Residue replacements in a nanobody against an Ignavibacteriota head decoration protein

The target was the head decoration protein of an Ignavibacteriota bacterium: MSVNPTYNPLNRRAIKFTEDVGRFKFVGYDGKKTGDGELAAGVTEHSFNNGDDGSVITAGTALMMIKAQLTAGTLLKSDLAGDAIAAVQTGDFVLAVLPQDVSANTLAEIELAKFKL

The starting binder was a nanobody (VHH), numbered sequentially along its chain: QVQLVESGGGLVQAGGSLRLSCAASGNISRLNVVGWYRQTPGSQRELVATIVNYYKPGAGNTNYVDSVKGRFTISGDNAKNTVYLQMSSLKPEDTAVYYCNLLQIDLSYGRVDSYWGQGTQVTVSS

Backbone model:
């Protein structure tokens, strides 16, 4: 088991969760995991249950599980489960930039951004 | 303030090649994304390829949509503030107006400024 990487949150906001959401997930403003290519409010640092008042990281860096082998500079979006995947399609909301090369299935620091391709 | 000028479009027979250029003027941020988009009448602009410059210009991360992989190459020349799209093995379905987009990104403030060129026509005849 490796040591978790460091990260540097610069801002957070309160979110009312409207479903159960695990840690390290993109979450929409509606309190649900972000859908495929959709805009997120931020990233969870902890697990939350439906009905919880919790928080998400909105700026700086956060941790997310990177499922595929990706290289530095990869633009990241949410998949259907709120997990980070490469953003390559017109209309994808980019939610982060990957600052370093990452092997598959690695918990990694990501730099938060918000813009649409 | 940044201005983008595309060039290099034209008429070419299927199987041919073209190189598009996107020249930028003004101050370009260290973190930026240049994208080539294309548009046919009646459709929205469609992303074709991106190059992400992440603090080390010229070694940017590139991505392509599946329909152009292996045929198109995006590259940059930082000395000229220019990004290229080398198009090979062109097909009639590649016919479109091609647009260059520059996203200037300031992660400290979450600010993204977007700039577009006016487009260059590419026509591929069969």
């Amino acid at each position: 088991m490796s040591v978790n990487p460091t990260y540097n949150p610069l801002n957070r906001r309160a979110i009312k969760f409207t479903e159960d959401v695990g840690r390290f997930k993109f979450v929409g403003y509606d309190g649900k995991k972000t859908g495929d290519g959709e805009l997120a409010a931020g990233v969870t640092e902890h697990s939350f249950n439906n009905g919880d008042d919790g928080s998400v990281i909105t700026a700086g860096t956060a941790l997310m599980m990177i499922k595929a082998q990706l290289t530095a500079g990869t633009l990241l979006k949410s998949d259907l489960a709120g997990d980070a995947i490469a953003a390559v399609q017109t209309g994808d909301f980019v939610l982060a930039v990957l600052p370093q090369d990452v092997s598959a299935n690695t918990l990694a620091e990501i730099e938060l951004a918000k813009f649409k391709l | 303030q940044v201005q983008l000028v595309e060039s290099g479009g034209g008429l070419v027979q299927a199987g041919g090649s073209l190189r598009l250029s996107c020249a930028a003027s003004g101050n370009i941020s260290r973190l930026n994304v240049v994208g080539w988009y294309r548009q046919t009448p009646g459709s929205q602009r469609e992303l074709v390829a991106t190059i992400v410059n992440y603090y080390k210009p010229g070694a940017g991360n590139t991505n392509y949509v599946d329909s152009v992989k292996g045929r198109f190459t995006i590259s940059g020349d930082n000395a000229k503030n220019t990004v290229y799209l080398q198009m090979s093995s062109l097909k009639p379905e590649d016919t479109a107006v091609y647009y260059c987009n520059l996203l200037q990104i300031d992660l400290s403030y979450g600010r993204v400024d977007s700039y577009w060129g006016q487009g260059t026509q590419v026509t591929v005849s069969s």

All structures and effects on binding described here were computed, and none was tested by experiment.

1. The first variant replaced V with T at position 52 of the binder, in CDR2, where the valine lay against target G73 and L75. It scored level with the starting sequence, which remained the working design. T52 only grazed those two residues. Threonine has nearly the shape of valine, which probably made its more polar side chain tolerable.

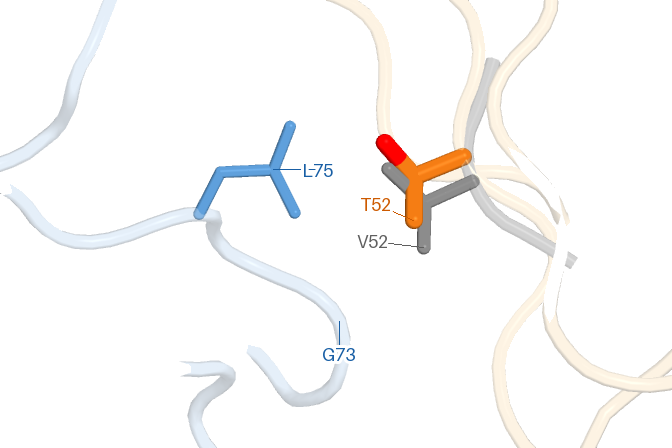
V to T at position 52 beside target G73 and L75, with the old side chain in gray, the new one in orange and target residues in blue. Each close-up shows one of several predicted models, with close polar atoms joined by dashes; the discussion ignores those that don't recur across predictions.

2. The next replacement was Y to S at position 54, also in CDR2. The tyrosine packed against target G73, V97, P99 and E111 and formed a hydrogen bond with E111. This variant scored far below the working design and was set aside. It could not be placed reliably on the target, perhaps because serine is too short either to cover this patch or to reach E111.

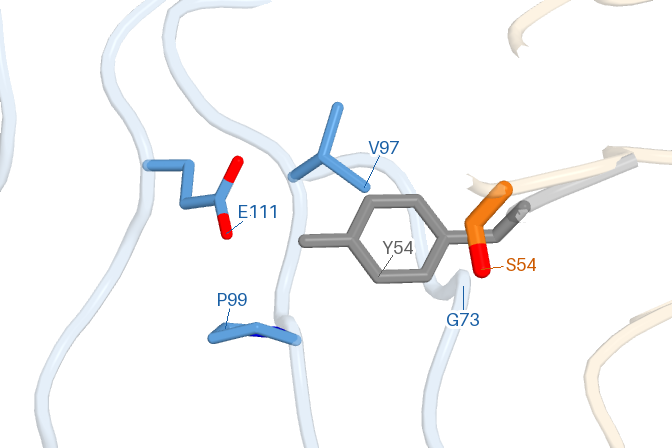
Y to S at position 54, overlaid on the earlier design's pose, with target G73, V97, P99 and E111.

3. Y to W at position 54 exchanged the same tyrosine, with its packing and its hydrogen bond to target E111, for a larger aromatic residue. Predicted affinity was essentially unchanged, and the tyrosine stayed. W54 rested on target V97, P99 and E111 but lacked the G73 contact and the hydrogen bond. Its broader ring may have made up for those losses.

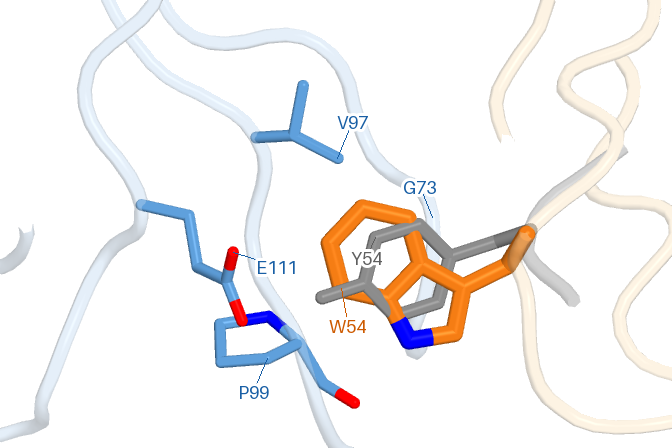
Y to W at position 54, with target G73, V97, P99 and E111.

4. Y to K at position 54 put a flexible, positively charged side chain in place of the ring that covered target G73, V97, P99 and E111. The variant scored far above the working design and succeeded it. K54 formed a salt bridge with target E111, while the neighboring binder residue Y55 gained packing on target A72, G73 and V97. The loop thus appeared to acquire a charge pair while keeping an aromatic ring on the nonpolar patch.

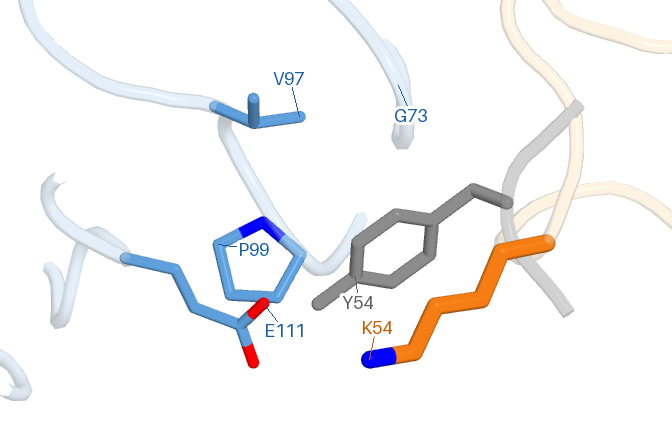
Y to K at position 54, with target G73, V97, P99 and E111.

5. Three CDR2 replacements were combined: V to A at position 52, Y to F at position 55 and K to R at position 56. V52 touched target G73 and L75. Y55 lay across target A72, G73, V97, P99 and E111, with a hydrogen bond to E111, and K56 touched target A72 and formed a salt bridge with D101. The combination was expected to reduce affinity greatly and was dropped. No dependable binding geometry emerged. Losing the valine's bulk or the tyrosine's hydroxyl could have mattered, as could the larger arginine, but their effects were not separable.

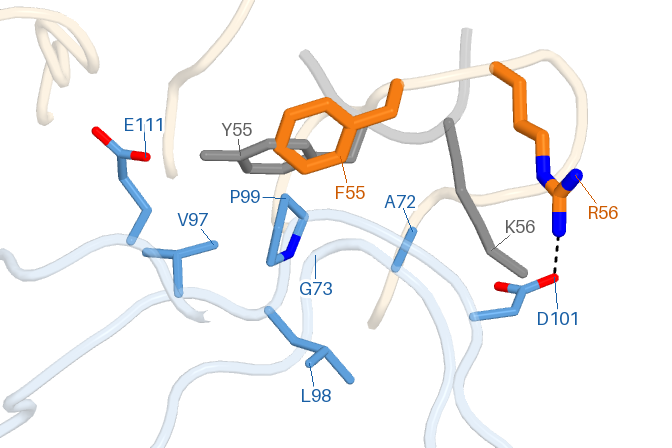
Y to F at position 55 and K to R at position 56, near target A72, G73, V97, P99, D101 and E111.

6. This variant carried V to Y at position 52, Y to K at position 55 and L to A at position 103. V52 and Y55 flanked target G73, with Y55 also bonded to target E111, and L103 in CDR3 rested on target F115. It scored far below the working design, which was retained. Y52 reached target G73 and V97 and hydrogen-bonded to E111, K55 made no lasting contact, and A103 still met target F115. The binder shifted, so that its framework residue L47 packed on target V88 instead of T90 and its N61 lost hydrogen bonds to target T71 and the A72 backbone. The bulky Y52 may have forced this movement, although it was not tested alone.

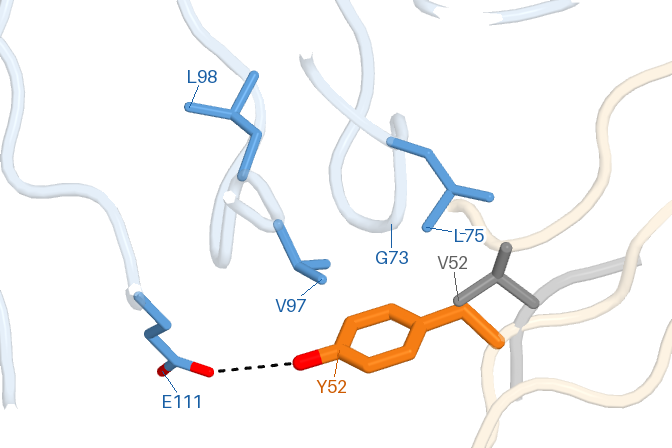
V to Y at position 52, with target G73, L75, V97, L98 and E111.

7. In CDR1, V to I at position 33 slightly enlarged a side chain that sat on target L75. The replacement was expected to reduce affinity and was not kept. I33 retained that contact and also reached target F115, so the contacts offered no clear explanation for the result.

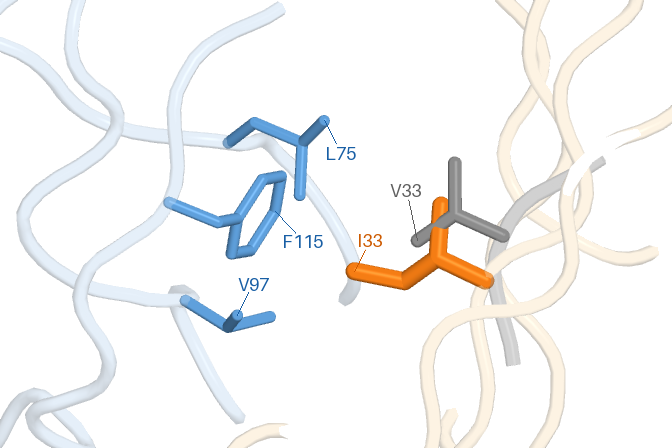
V to I at position 33, with target L75, V97 and F115.

8. K to D at position 54 reversed the charge of the residue paired with target E111. The variant scored far below the working design, and the lysine stayed. The binder had no well-defined position on the target. Aspartate is short, like serine, and would also be expected to repel E111. Together, the variants at this position suggested a need for a side chain long enough to reach the glutamate, preferably with a positive charge.

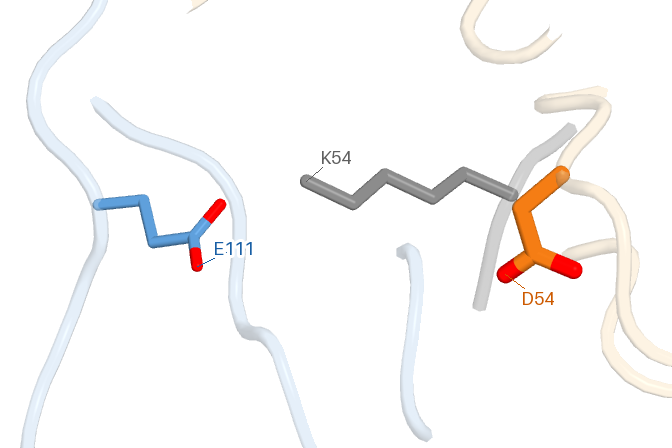
K to D at position 54, overlaid on the earlier design's pose, with target E111.

9. In CDR3, L to K at position 107 introduced a positive charge where the leucine leaned on target E111. Affinity was predicted to fall, and the working design stood. K107 touched E111 without forming a salt bridge. Binder I105 gained contact with target A113, but Y55 lost packing on target A72 and E111, and N61 lost its bond to the target A72 backbone. With binder K54 already beside the glutamate, a second lysine may have added little while unsettling CDR2.

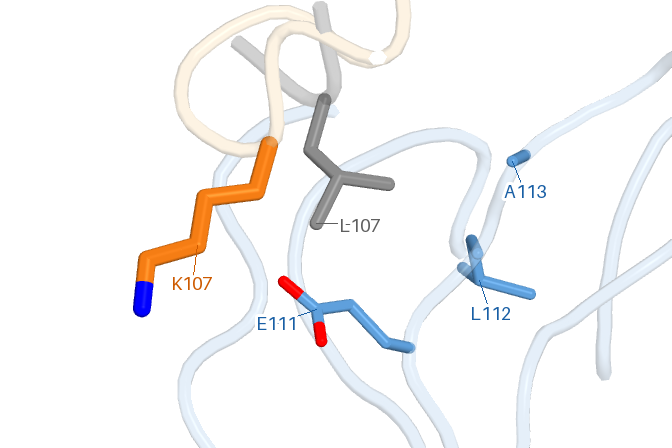
L to K at position 107, with target E111, L112 and A113.

10. The replacements here were T to A at position 50, Y to I at position 55 and L to P at position 107. T50 in CDR2 brushed target L117, Y55 covered the patch around target V97, and both Y55 and L107 touched target E111. The variant scored far below the working design and was discarded. Its placement on the target was uncertain. Removal of the aromatic ring and a proline restricting the CDR3 backbone were both plausible causes, but neither was isolated.

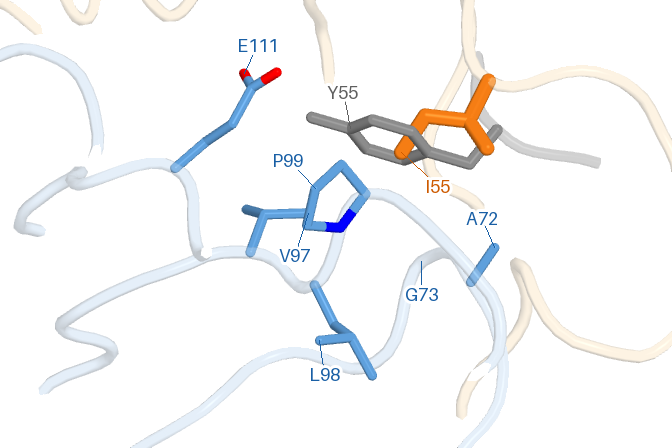
Y to I at position 55, with target A72, G73, V97, L98, P99 and E111.

11. L to H at position 103 exchanged the leucine on target F115 for a polar aromatic residue. This was expected to enhance affinity, and the variant became the working design. H103 remained on F115, and the binder residues around it rearranged: V33 gained contact with target F115, I105 moved from target F115 to A113, and V112 also reached A113. The flat imidazole may have fitted the phenyl ring better and let its neighbors settle along the target strand.

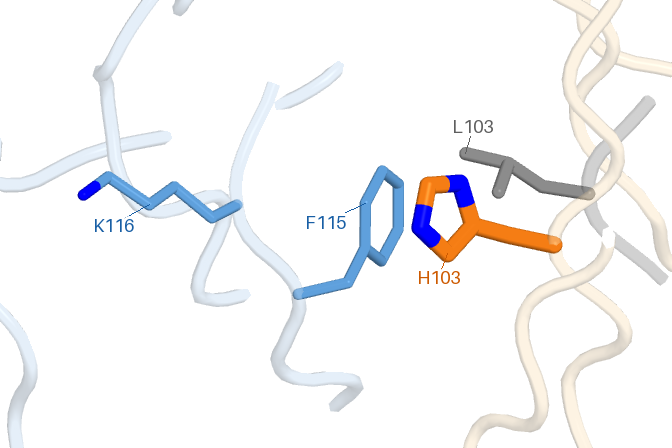
L to H at position 103, with target F115 and K116.

12. CDR2 received V to I at position 52, Y to Q at position 55 and K to Q at position 56. The valine touched target G73 and L75, the tyrosine spanned the patch from target A72 to E111, and the lysine paired with target D101. A large reduction in affinity was predicted, so none was carried forward. I52 kept only the G73 contact, and neither glutamine engaged the target consistently. Binder N61 came away from target A72, although I105 regained target F115. The combined loss of ring packing and a salt bridge was the likely cost.

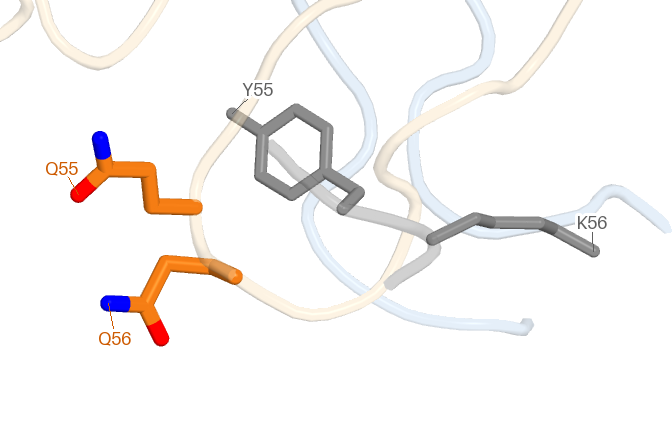
Y to Q at position 55 and K to Q at position 56, with the old binder overlaid on the new pose and no target residue near enough to draw.

13. Another variant combined V to H at position 52, Y to F at position 55 and V to T at position 112. V52 met target G73 and L75, Y55 packed around target V97 and bonded to E111, and V112 in CDR3 lay on target A113 and F115. It scored far below the working design and was not adopted. H52 touched target G73, L75 and V97, and T112 kept target F115 and hydrogen-bonded to the K114 backbone, but F55 found no stable contact. Binder G60 gained a backbone bond to target T71 and I105 reached target F115, whereas binder K56 lost its salt bridge and N61 its hydrogen bonds. The Y55 hydroxyl may have helped hold the loop in place, though the accompanying replacements left this uncertain.

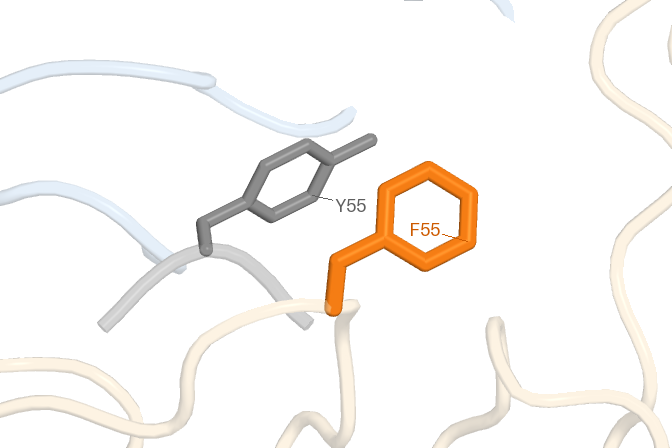
Y to F at position 55, with the old binder overlaid on the new pose and no target residue near enough to draw.

14. V to G at position 33, Y to M at position 55 and L to A at position 107 were made together. V33 bridged target L75 and F115, Y55 covered the target V97 patch, and L107 lay against target E111. The set was expected to reduce affinity sharply, and the working design was kept. Neither G33 nor M55 stayed in contact with the target, A107 only skimmed E111, and binder N61 lost packing on target A72. Loss of packing across all three loops probably accounted for the result.

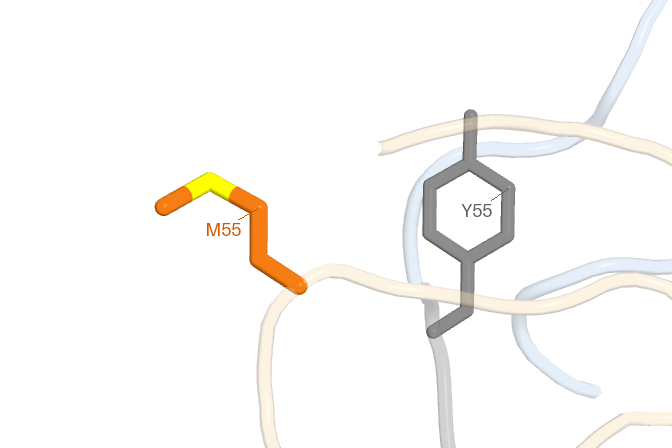
Y to M at position 55, with the old binder overlaid on the new pose and no target residue near enough to draw.

15. V to T at position 52 was tried again, now with binder K54 and H103 present and the valine still on target G73 and L75. The variant scored on a par with the working design, so the valine remained. T52 packed on G73 and hydrogen-bonded to its backbone, which may have offset the lost packing on L75.

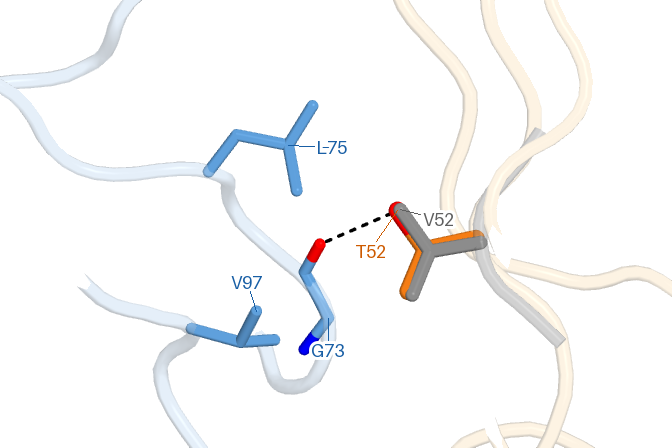
V to T at position 52, with target G73, L75 and V97.

16. This variant joined L to A at position 31, in CDR1, with L to F at position 107 and Y to K at position 109, in CDR3. L107 packed against target E111, while L31 and Y109 made only glancing contact with target E111 and A59, respectively. It scored above the working design, and all three replacements were carried forward. F107 spread over target V97, E111, L112 and A113, whereas A31 and K109 had no persistent partners. The salt bridge from binder K54 to target E111, first seen in variant 4, was re-established. The wider reach of the phenyl ring was a plausible contributor, but this variant alone could not assign the credit.

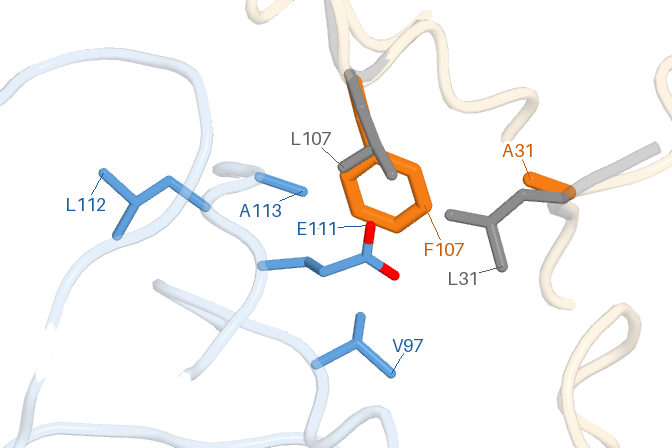
L to F at position 107 and L to A at position 31, with target V97, E111, L112 and A113.

17. F to M at position 107 substituted a flexible nonpolar chain for the ring on target V97, E111, L112 and A113. The variant scored below the working design, and the phenylalanine was retained. M107 touched only E111, as leucine and lysine had. This single replacement supported the inference that a broad aromatic face suited the site better than hydrophobicity alone.

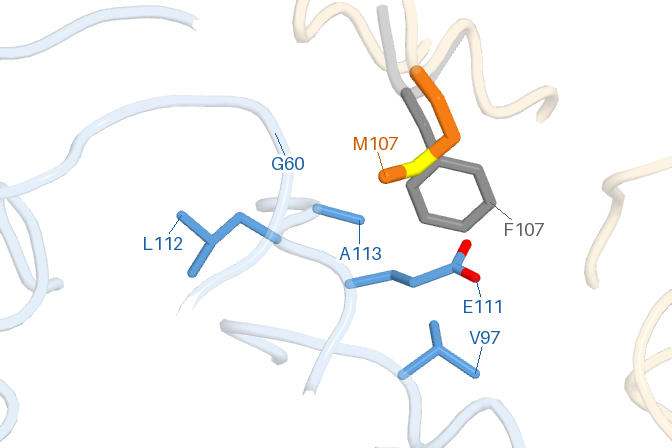
F to M at position 107, with target G60, V97, E111, L112 and A113.

18. S to A at position 108 removed a hydroxyl from a CDR3 residue that lightly touched target L10. Predicted affinity hardly changed, and the serine stayed. A108 made the same marginal contact, suggesting that the hydroxyl contributed little at this edge of the interface.

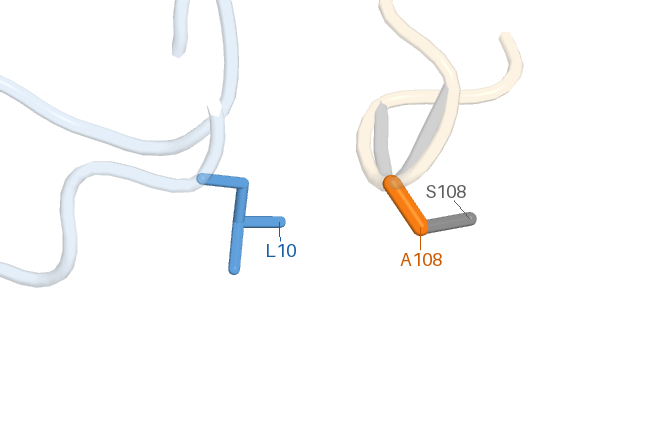
S to A at position 108, with target L10.

The best design overall was variant 16, which differed from the start by A31, K54, H103, F107 and K109. It scored far above the starting nanobody, and its interface was modeled with confidence. Its sequence was: QVQLVESGGGLVQAGGSLRLSCAASGNISRANVVGWYRQTPGSQRELVATIVNKYKPGAGNTNYVDSVKGRFTISGDNAKNTVYLQMSSLKPEDTAVYYCNLHQIDFSKGRVDSYWGQGTQVTVSS

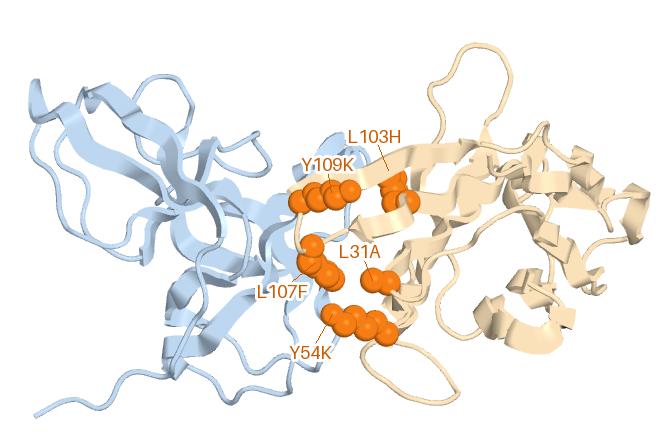
The whole final complex, with the target in pale blue, the binder in pale orange and side chains that differ from the start as orange spheres.

The predictions favored a CDR2 that combined positive charge with aromatic packing: K54 paired with target E111, K56 paired with target D101, and Y55 between them, covering target A72, G73, V97 and P99 and bonding to E111. In CDR3 they favored rings, with H103 on target F115 and F107 across target V97 and E111 to A113, supported by the nonpolar I105 and V112. Compact branched side chains suited binder positions 33 (valine) and 52 (valine or threonine). The framework completed the interface, with Y37 on target L117, L47 on target T90 and N61 bonded to target T71 and A72, although these residues were never varied.

The predictions disfavored a short or acidic residue at binder position 54, isoleucine at position 33, and lysine or methionine at position 107. Every variant that replaced Y55 scored far below the working design, which argued for keeping it, with the caveat that it was never replaced alone.